Substitutions in a minibinder against HDT1

The target is the histone deacetylase HDT1 from rosid plants, and the sequence used may represent a single domain. The site is a largely hydrophobic surface formed by several beta strands and an adjoining loop. Nothing was tested at the bench: all structures and effects on binding are computational predictions.

Target sequence: MEFWGEEVKAGVPTKVKPHAGCLLHLSQAVLGEAKKDKASEPVLLSVKIDGKKFVIATLKSDSIPQWSFDLVFPKEFELSHNWKHGSVYFTGYLSDAVDEPYPFLYFISL

Starting binder, 66 residues: GILYEFLITPKKRKIKGKTYRPGTVFADVDDDDLDDDDVYNNIKNFLLEKFDLEAKDFIAYMRRLN

Backbone model:
Amino acid sequence: MEFWGEEVKAGVPTKVKPHAGCLLHLSQAVLGEAKKDKASEPVLLSVKIDGKKFVIATLKSDSIPQWSFDLVFPKEFELSHNWKHGSVYFTGYLSDAVDEPYPFLYFISL
Amino acid sequence: GILYEFLITPKKRKIKGKTYRPGTVFADVDDDDLDDDDVYNNIKNFLLEKFDLEAKDFIAYMRRLN
Repeated sequence: MEFWGEEVKAGVPTKVKPHAGCLLHLSQAVLGEAKKDKASEPVLLSVKIDGKKFVIATLKSDSIPQWSFDLVFPKEFELSHNWKHGSVYFTGYLSDAVDEPYPFLYFISL
Repeated sequence: GILYEFLITPKKRKIKGKTYRPGTVFADVDDDDLDDDDVYNNIKNFLLEKFDLEAKDFIAYMRRLN
């Protein structure tokens, strides 16, 4: 097991690729310090995987500054957000894919 | 469209000799005719059929993200 973290800056979508043979567990996201501050418009956190982009959390700097996950990624994905006032920090860990049951993570459109 | 997070968790670690982990589905719904119950049942039935699961063995929750 290896700890993992990524800073996702405003306007800079960030690709994440788990090491070969590993699964990436996304555990938490937290808003960083705001440059200007204030207004509490919702901050949408998104994942792009297999060419499709999905919202996975909604944060607010004044009330919901962090979000807990139990998401497992077997391949490359891209993190992004719509917050203009700072970075969002994502944390989790890497585990060996051989020793884990099948992860249930799906993205669908209806 | 309307964005949902759907969580499904086994009631116990082993069901019929297999180990299951909690699962997550993120859905983007553009069909205005689907209410929350319709979305929930669509996702739940998809997972139960895909993995040959029985509803009595799992607990599911869904929430809107936007």

The starting binder paired its second strand with the target's backbone at F104, Y106, I108 and L110. Its helix lay over target Y106 and I108, while its first strand and C-terminal end reached target V55 and W67. This design served as the current lead until a candidate surpassed it. Substitutions always refer to the binder.

1. V25->I altered a second-strand residue resting on target Y106 and I108, and N42->I a helix residue that grazed target L110. Predicted binding was essentially unchanged, and neither was kept. I25 had the same partners and I42 sat more firmly against L110, but the extra hydrophobic surface apparently added little.

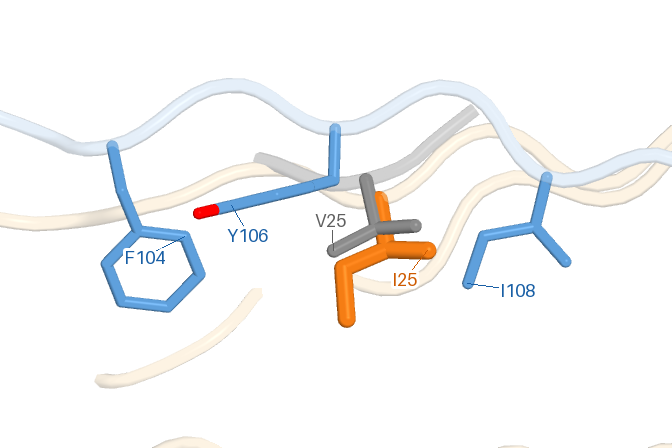
V25->I beside target F104, Y106 and I108, with the old side chain gray, the new one orange and target residues blue. In every panel, a dashed line is a polar contact in that particular model; the description keeps to bonds found in a majority of the models.

2. T24->V came with three helix substitutions, L47->Y, K50->W and F51->I. T24 had touched target L71 and hydrogen-bonded through its backbone to F104 and Y106; the helix residues all met target Y106, with F51 also reaching Y102. The candidate was predicted to bind worse and could not be placed reliably. Two new aromatic rings may have crowded Y106, though no substitution was isolated.

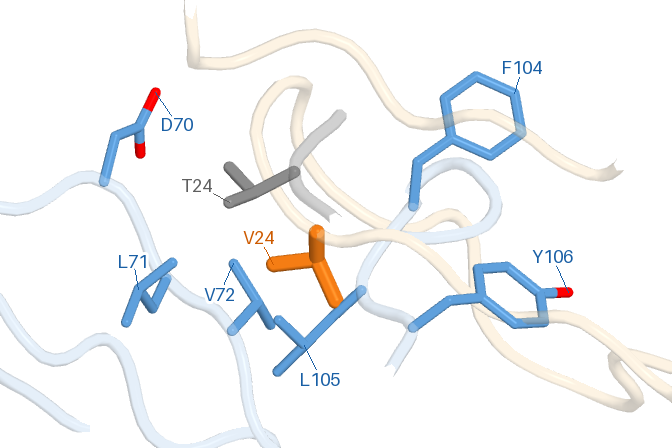
T24->V overlaid on the earlier pose, near target L71, F104 and Y106.

3. This candidate combined L3->E, I8->V, G23->A and R63->I. In the first strand, L3 lay against target V55 and I8 had no persistent partner; G23 brushed target F104, and third-strand R63 rested on target W67. Predicted binding was much stronger, and this became the current lead. E3 kept its contact with V55 and added a hydrogen bond to its backbone, while binder R21 gained contact with F104. V8 stayed off the target, A23 still only brushed F104, and I63 lost W67. The new bond plausibly helped, but the credit cannot be divided.

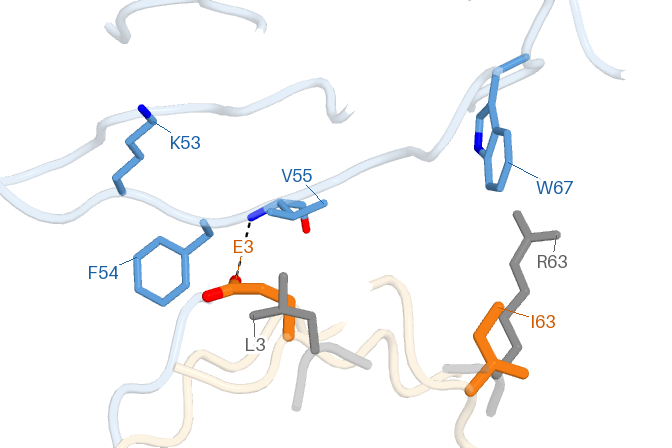
L3->E and R63->I with target V55 and W67.

4. E3->T shortened the residue bonded to target V55, and K50->R changed a helix residue lying on target Y106. Together they were predicted to impair binding. Both positions kept their interactions. Binder L34 lost target L110, while binder A27 and D28 gained contacts with target I108 and K52, shifts that offered no clear explanation.

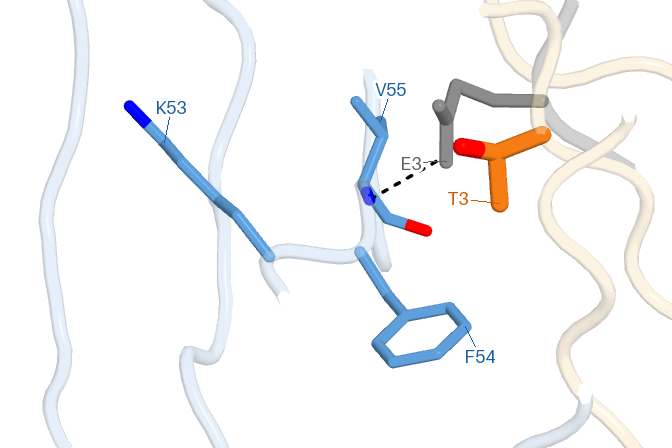
E3->T beside target K53, F54 and V55.

5. I43->M replaced a helix residue in light contact with target I108 and L110. Predicted binding was far weaker, with no dependable placement on the target. So light a contact hardly accounts for this; perhaps the branched isoleucine helped seat the helix against the binder's own sheet.

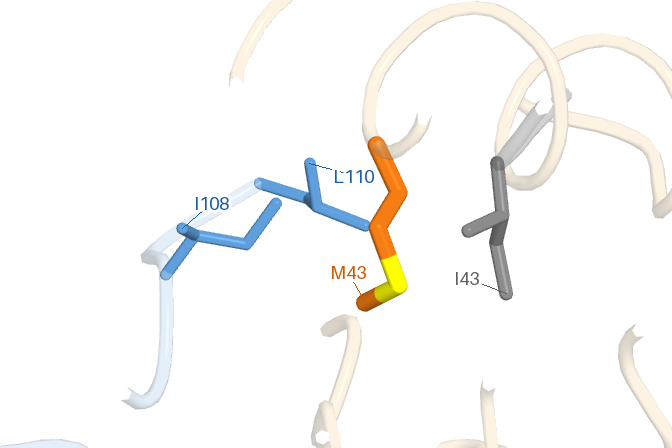
I43->M near target I108 and L110.

6. L47->V trimmed a helix residue touching target Y106, and I63->R restored arginine at a position that had lost its partner. The pair was predicted to improve binding and was carried into the current lead. R63 regained target W67, whereas V47 no longer reached Y106. Binder A27 gained target I108, and binder T24 and L34 lost target L105 and L110. Arginine lies well against an indole ring, which may explain the gain, although the smaller valine could also have contributed.

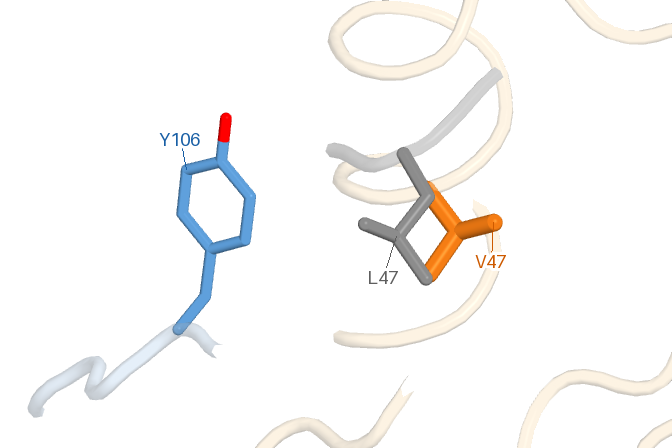
L47->V beside target Y106.

7. E3->M, G17->I, F26->L and A27->G were made together. E3 had bonded to target V55, and loop residue G17 had no regular partner. In the pairing strand, F26 nestled among target I56, L71, L105 and F107, and A27 touched target I108. The candidate was predicted to bind much worse, and its position was uncertain. Removing both a polar bonding group and the central ring was probably costly, though any of the four could share responsibility.

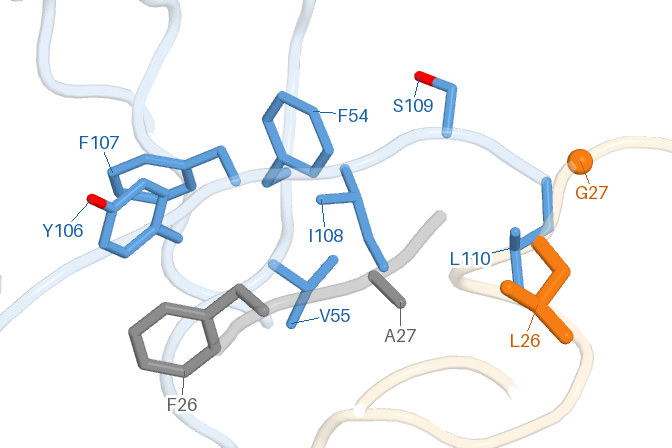
F26->L and A27->G overlaid on the earlier pose, with target F54, V55, F107 and I108.

8. R21->I and L65->I changed two loop residues. R21 had formed a salt bridge with target D70 and touched F104; L65 lay against target V55, I56 and W67, with a backbone hydrogen bond to T58. Predicted binding became much weaker, and no convincing complex emerged. Isoleucine cannot form the salt bridge, and its branching may have fitted poorly at position 65.

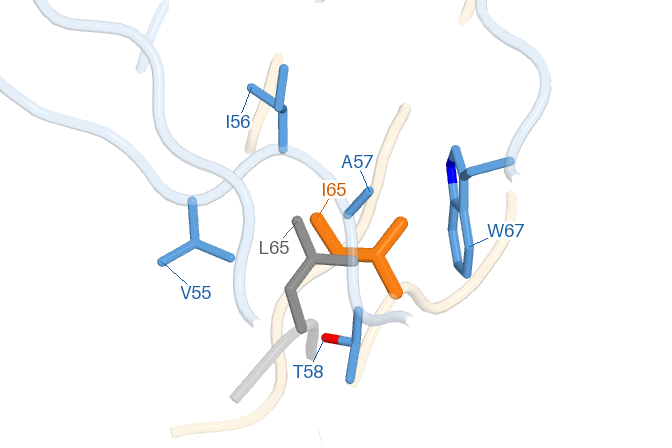
L65->I among target V55, I56, T58 and W67.

9. The substitutions were A27->T, D28->R, D31->S and R63->K. A27 had touched target I108, while D28 met target F54 and paired with the backbone of I108 and L110. Loop residue D31 skimmed target L110, and R63 covered target W67. The set was predicted to impair binding severely, leaving the binding mode unresolved. Enlarging two neighbors in the pairing strand, with a charge reversal at one, may have disturbed it.

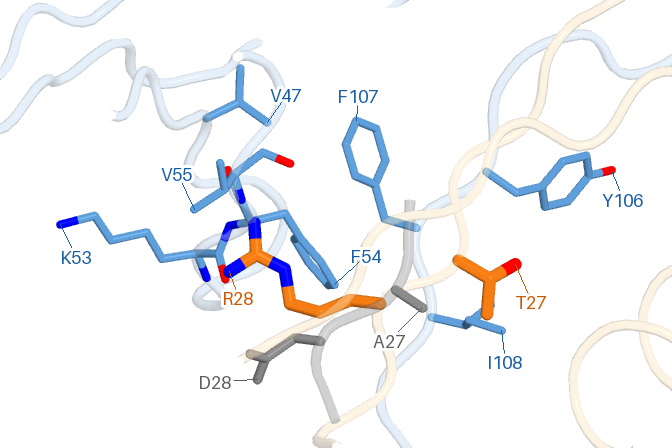
D28->R and A27->T overlaid on the earlier pose, near target K53, F54 and I108.

10. D28->N alone modified the strand residue that touched target F54 and paired with I108 and L110. Predicted binding was much weaker, and the binder had no reliable placement. Asparagine preserves the backbone and approximate shape, so the negative charge probably mattered, perhaps through attraction to nearby target K53, although no salt bridge was seen.

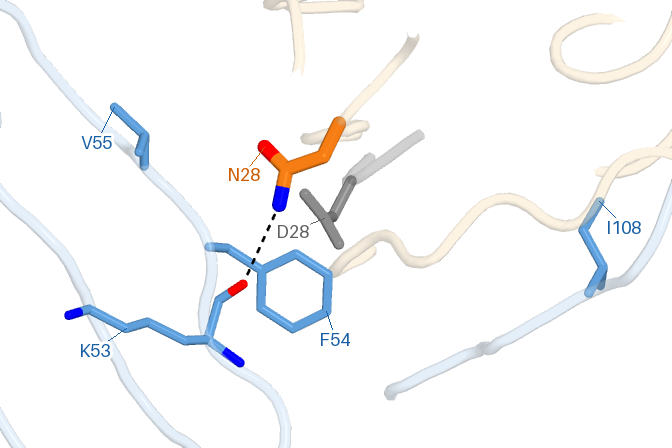
D28->N with target K53, F54, V55 and I108.

11. E3->N put a shorter, neutral side chain where glutamate had touched target V55 and bonded to its backbone. This candidate was predicted to bind better and became the current lead. N3 retained both interactions, so the contacts alone did not explain the gain. An amide may make the bond with less flexibility and without partly burying a charge.

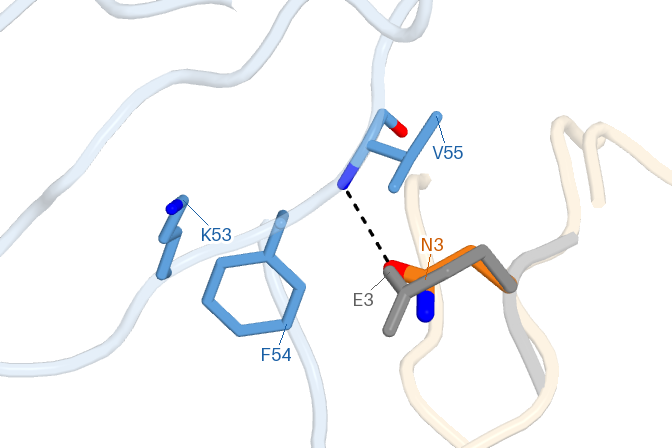
E3->N beside target K53, F54 and V55.

12. K50->R was tried alone, at the helix position resting on target Y106. It was predicted to impair binding greatly. R50 kept that contact and even added a hydrogen bond to Y106, but binder R21 lost target F104. The bulkier group may have shifted the interface, which would also fit the setback in candidate 4.

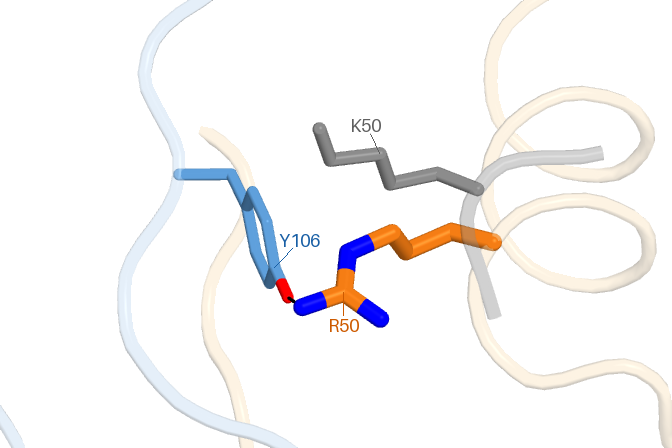
K50->R against target Y106.

13. A27->G removed the methyl group touching target I108, and R63->K changed the residue on target W67. Predicted binding was far weaker, and the modelled arrangement was unreliable. Glycine tends to loosen a strand and lysine lacks arginine's flat face, so either could have contributed.

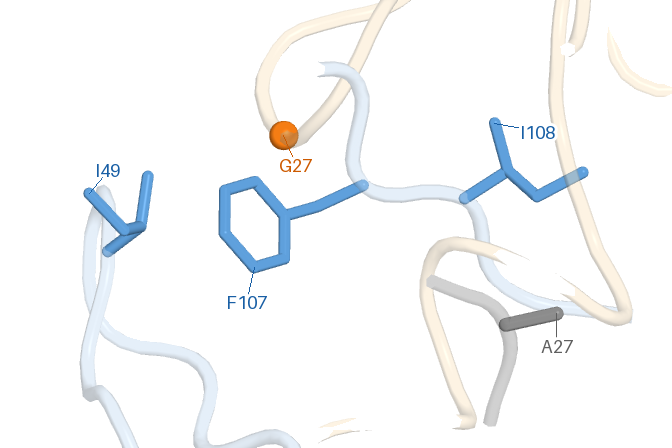
A27->G overlaid on the earlier pose, near target I49, F107 and I108.

14. T24->I, F26->D and A27->I altered the pairing strand, alongside I43->V in the helix. T24 had touched target L71 and L105, F26 the hydrophobic cluster around target I56 and F107, and A27 target I108; I43 grazed target I108 and L110. The candidate was predicted to bind much worse and found no well-defined position. A carboxylate in that cluster was the likeliest cause, though it was not isolated.

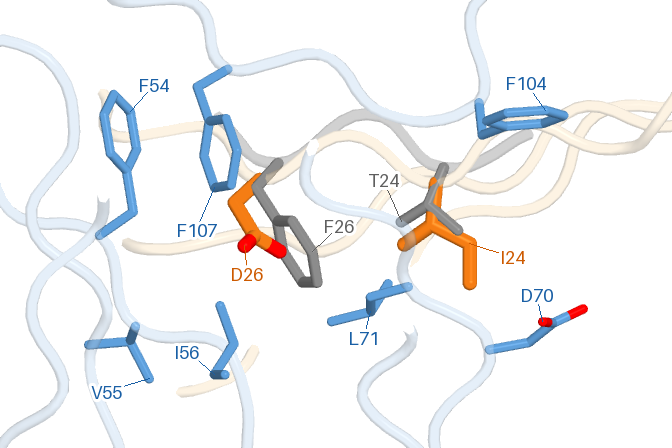
F26->D and T24->I overlaid on the earlier pose, among target I56, L71, F104 and F107.

15. A23->G removed a methyl group now resting on target F104, and A60->L enlarged a third-strand residue with no lasting target contact. Predicted binding stayed about level, and the current lead stood. G23 only grazed F104, and L60 remained off the target. Binder V8 gained F104 as R21 moved from it to target P101, and binder L34 gained target L110 while A27 lost I108. These exchanges may have cancelled out.

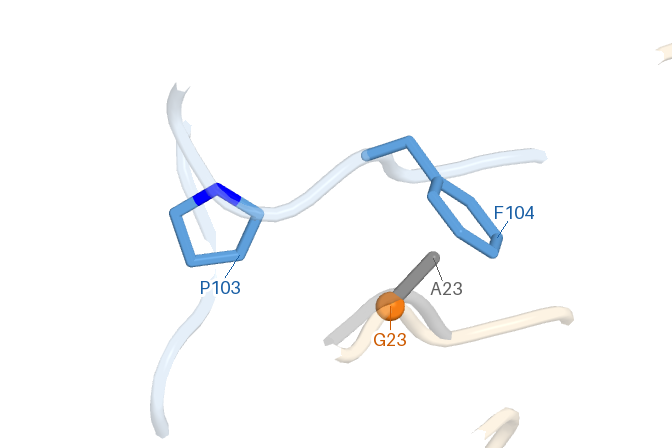
A23->G beside target P103 and F104.

16. A23->G was then made alone, again removing the methyl against target F104. This time predicted binding was much weaker, with no trustworthy placement. Alanine may steady the start of the pairing strand, and L60 may have compensated in candidate 15, though the contacts did not show how. Since the starting design also bound with G23 in the model, the effect seemed to depend on context.

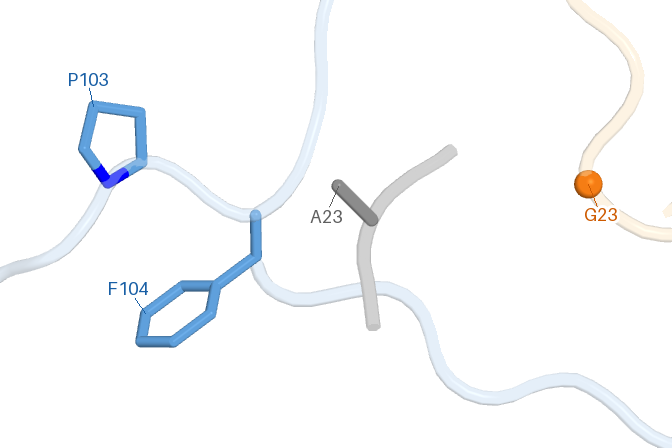
A23->G overlaid on the earlier pose, beside target P103 and F104.

17. L65->Q changed the loop residue that lay against target V55, I56 and W67 and bonded to T58. The substitution was predicted to impair binding sharply. Q65 only skimmed target V55 through T58, without the W67 contact or the hydrogen bond, and binder N66 lost target L44. A polar amide was probably a poor match for this hydrophobic patch.

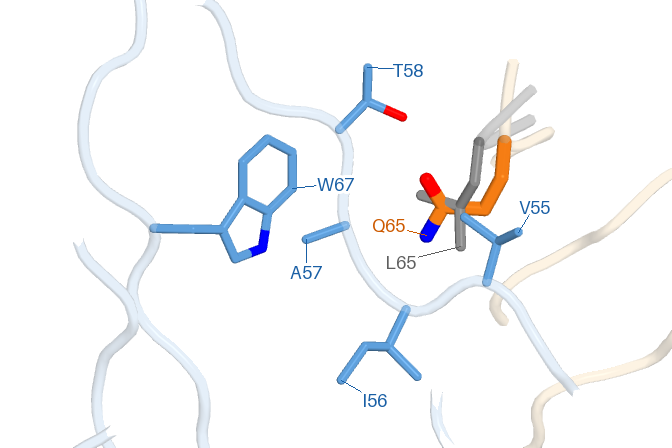
L65->Q among target V55, I56, T58 and W67.

The best design was candidate 11, which carried L3->N, I8->V, G23->A and L47->V, with R63 restored. Its interface was modelled with confidence, and it was predicted to bind far better than the start.

Final binder: GINYEFLVTPKKRKIKGKTYRPATVFADVDDDDLDDDDVYNNIKNFVLEKFDLEAKDFIAYMRRLN

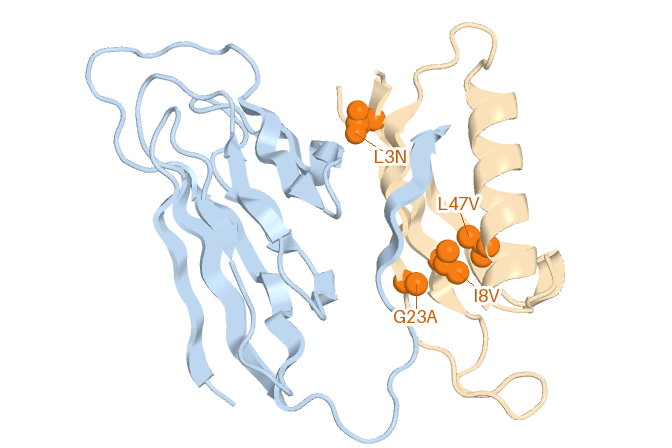
The whole final complex, with the target pale blue, the binder pale orange and side chains that differ from the start as orange spheres.

The predictions favor a binder whose residues 24 to 30 pair with the target's backbone from F104 to L110. F26 sits at the center, offering an aromatic ring to target I56, L71, L105 and F107. Alanine is favored at binder position 23, against target F104, and aspartate at 28, near target F54. Binder A27 and R21 also look worth keeping, although they, like F26, were only changed in combination.

Around that strand, the models favor a small neutral amide at binder position 3 for the backbone of target V55, leucine at 65 for the patch of target V55, I56 and W67, and probably arginine at 63 against W67. In the helix they favor isoleucine at 43 and lysine at 50, beside target Y106. They argue against glycine in the pairing strand, neutralizing D28, polar groups in the hydrophobic patches and added bulk over Y106, even when it brings a new hydrogen bond.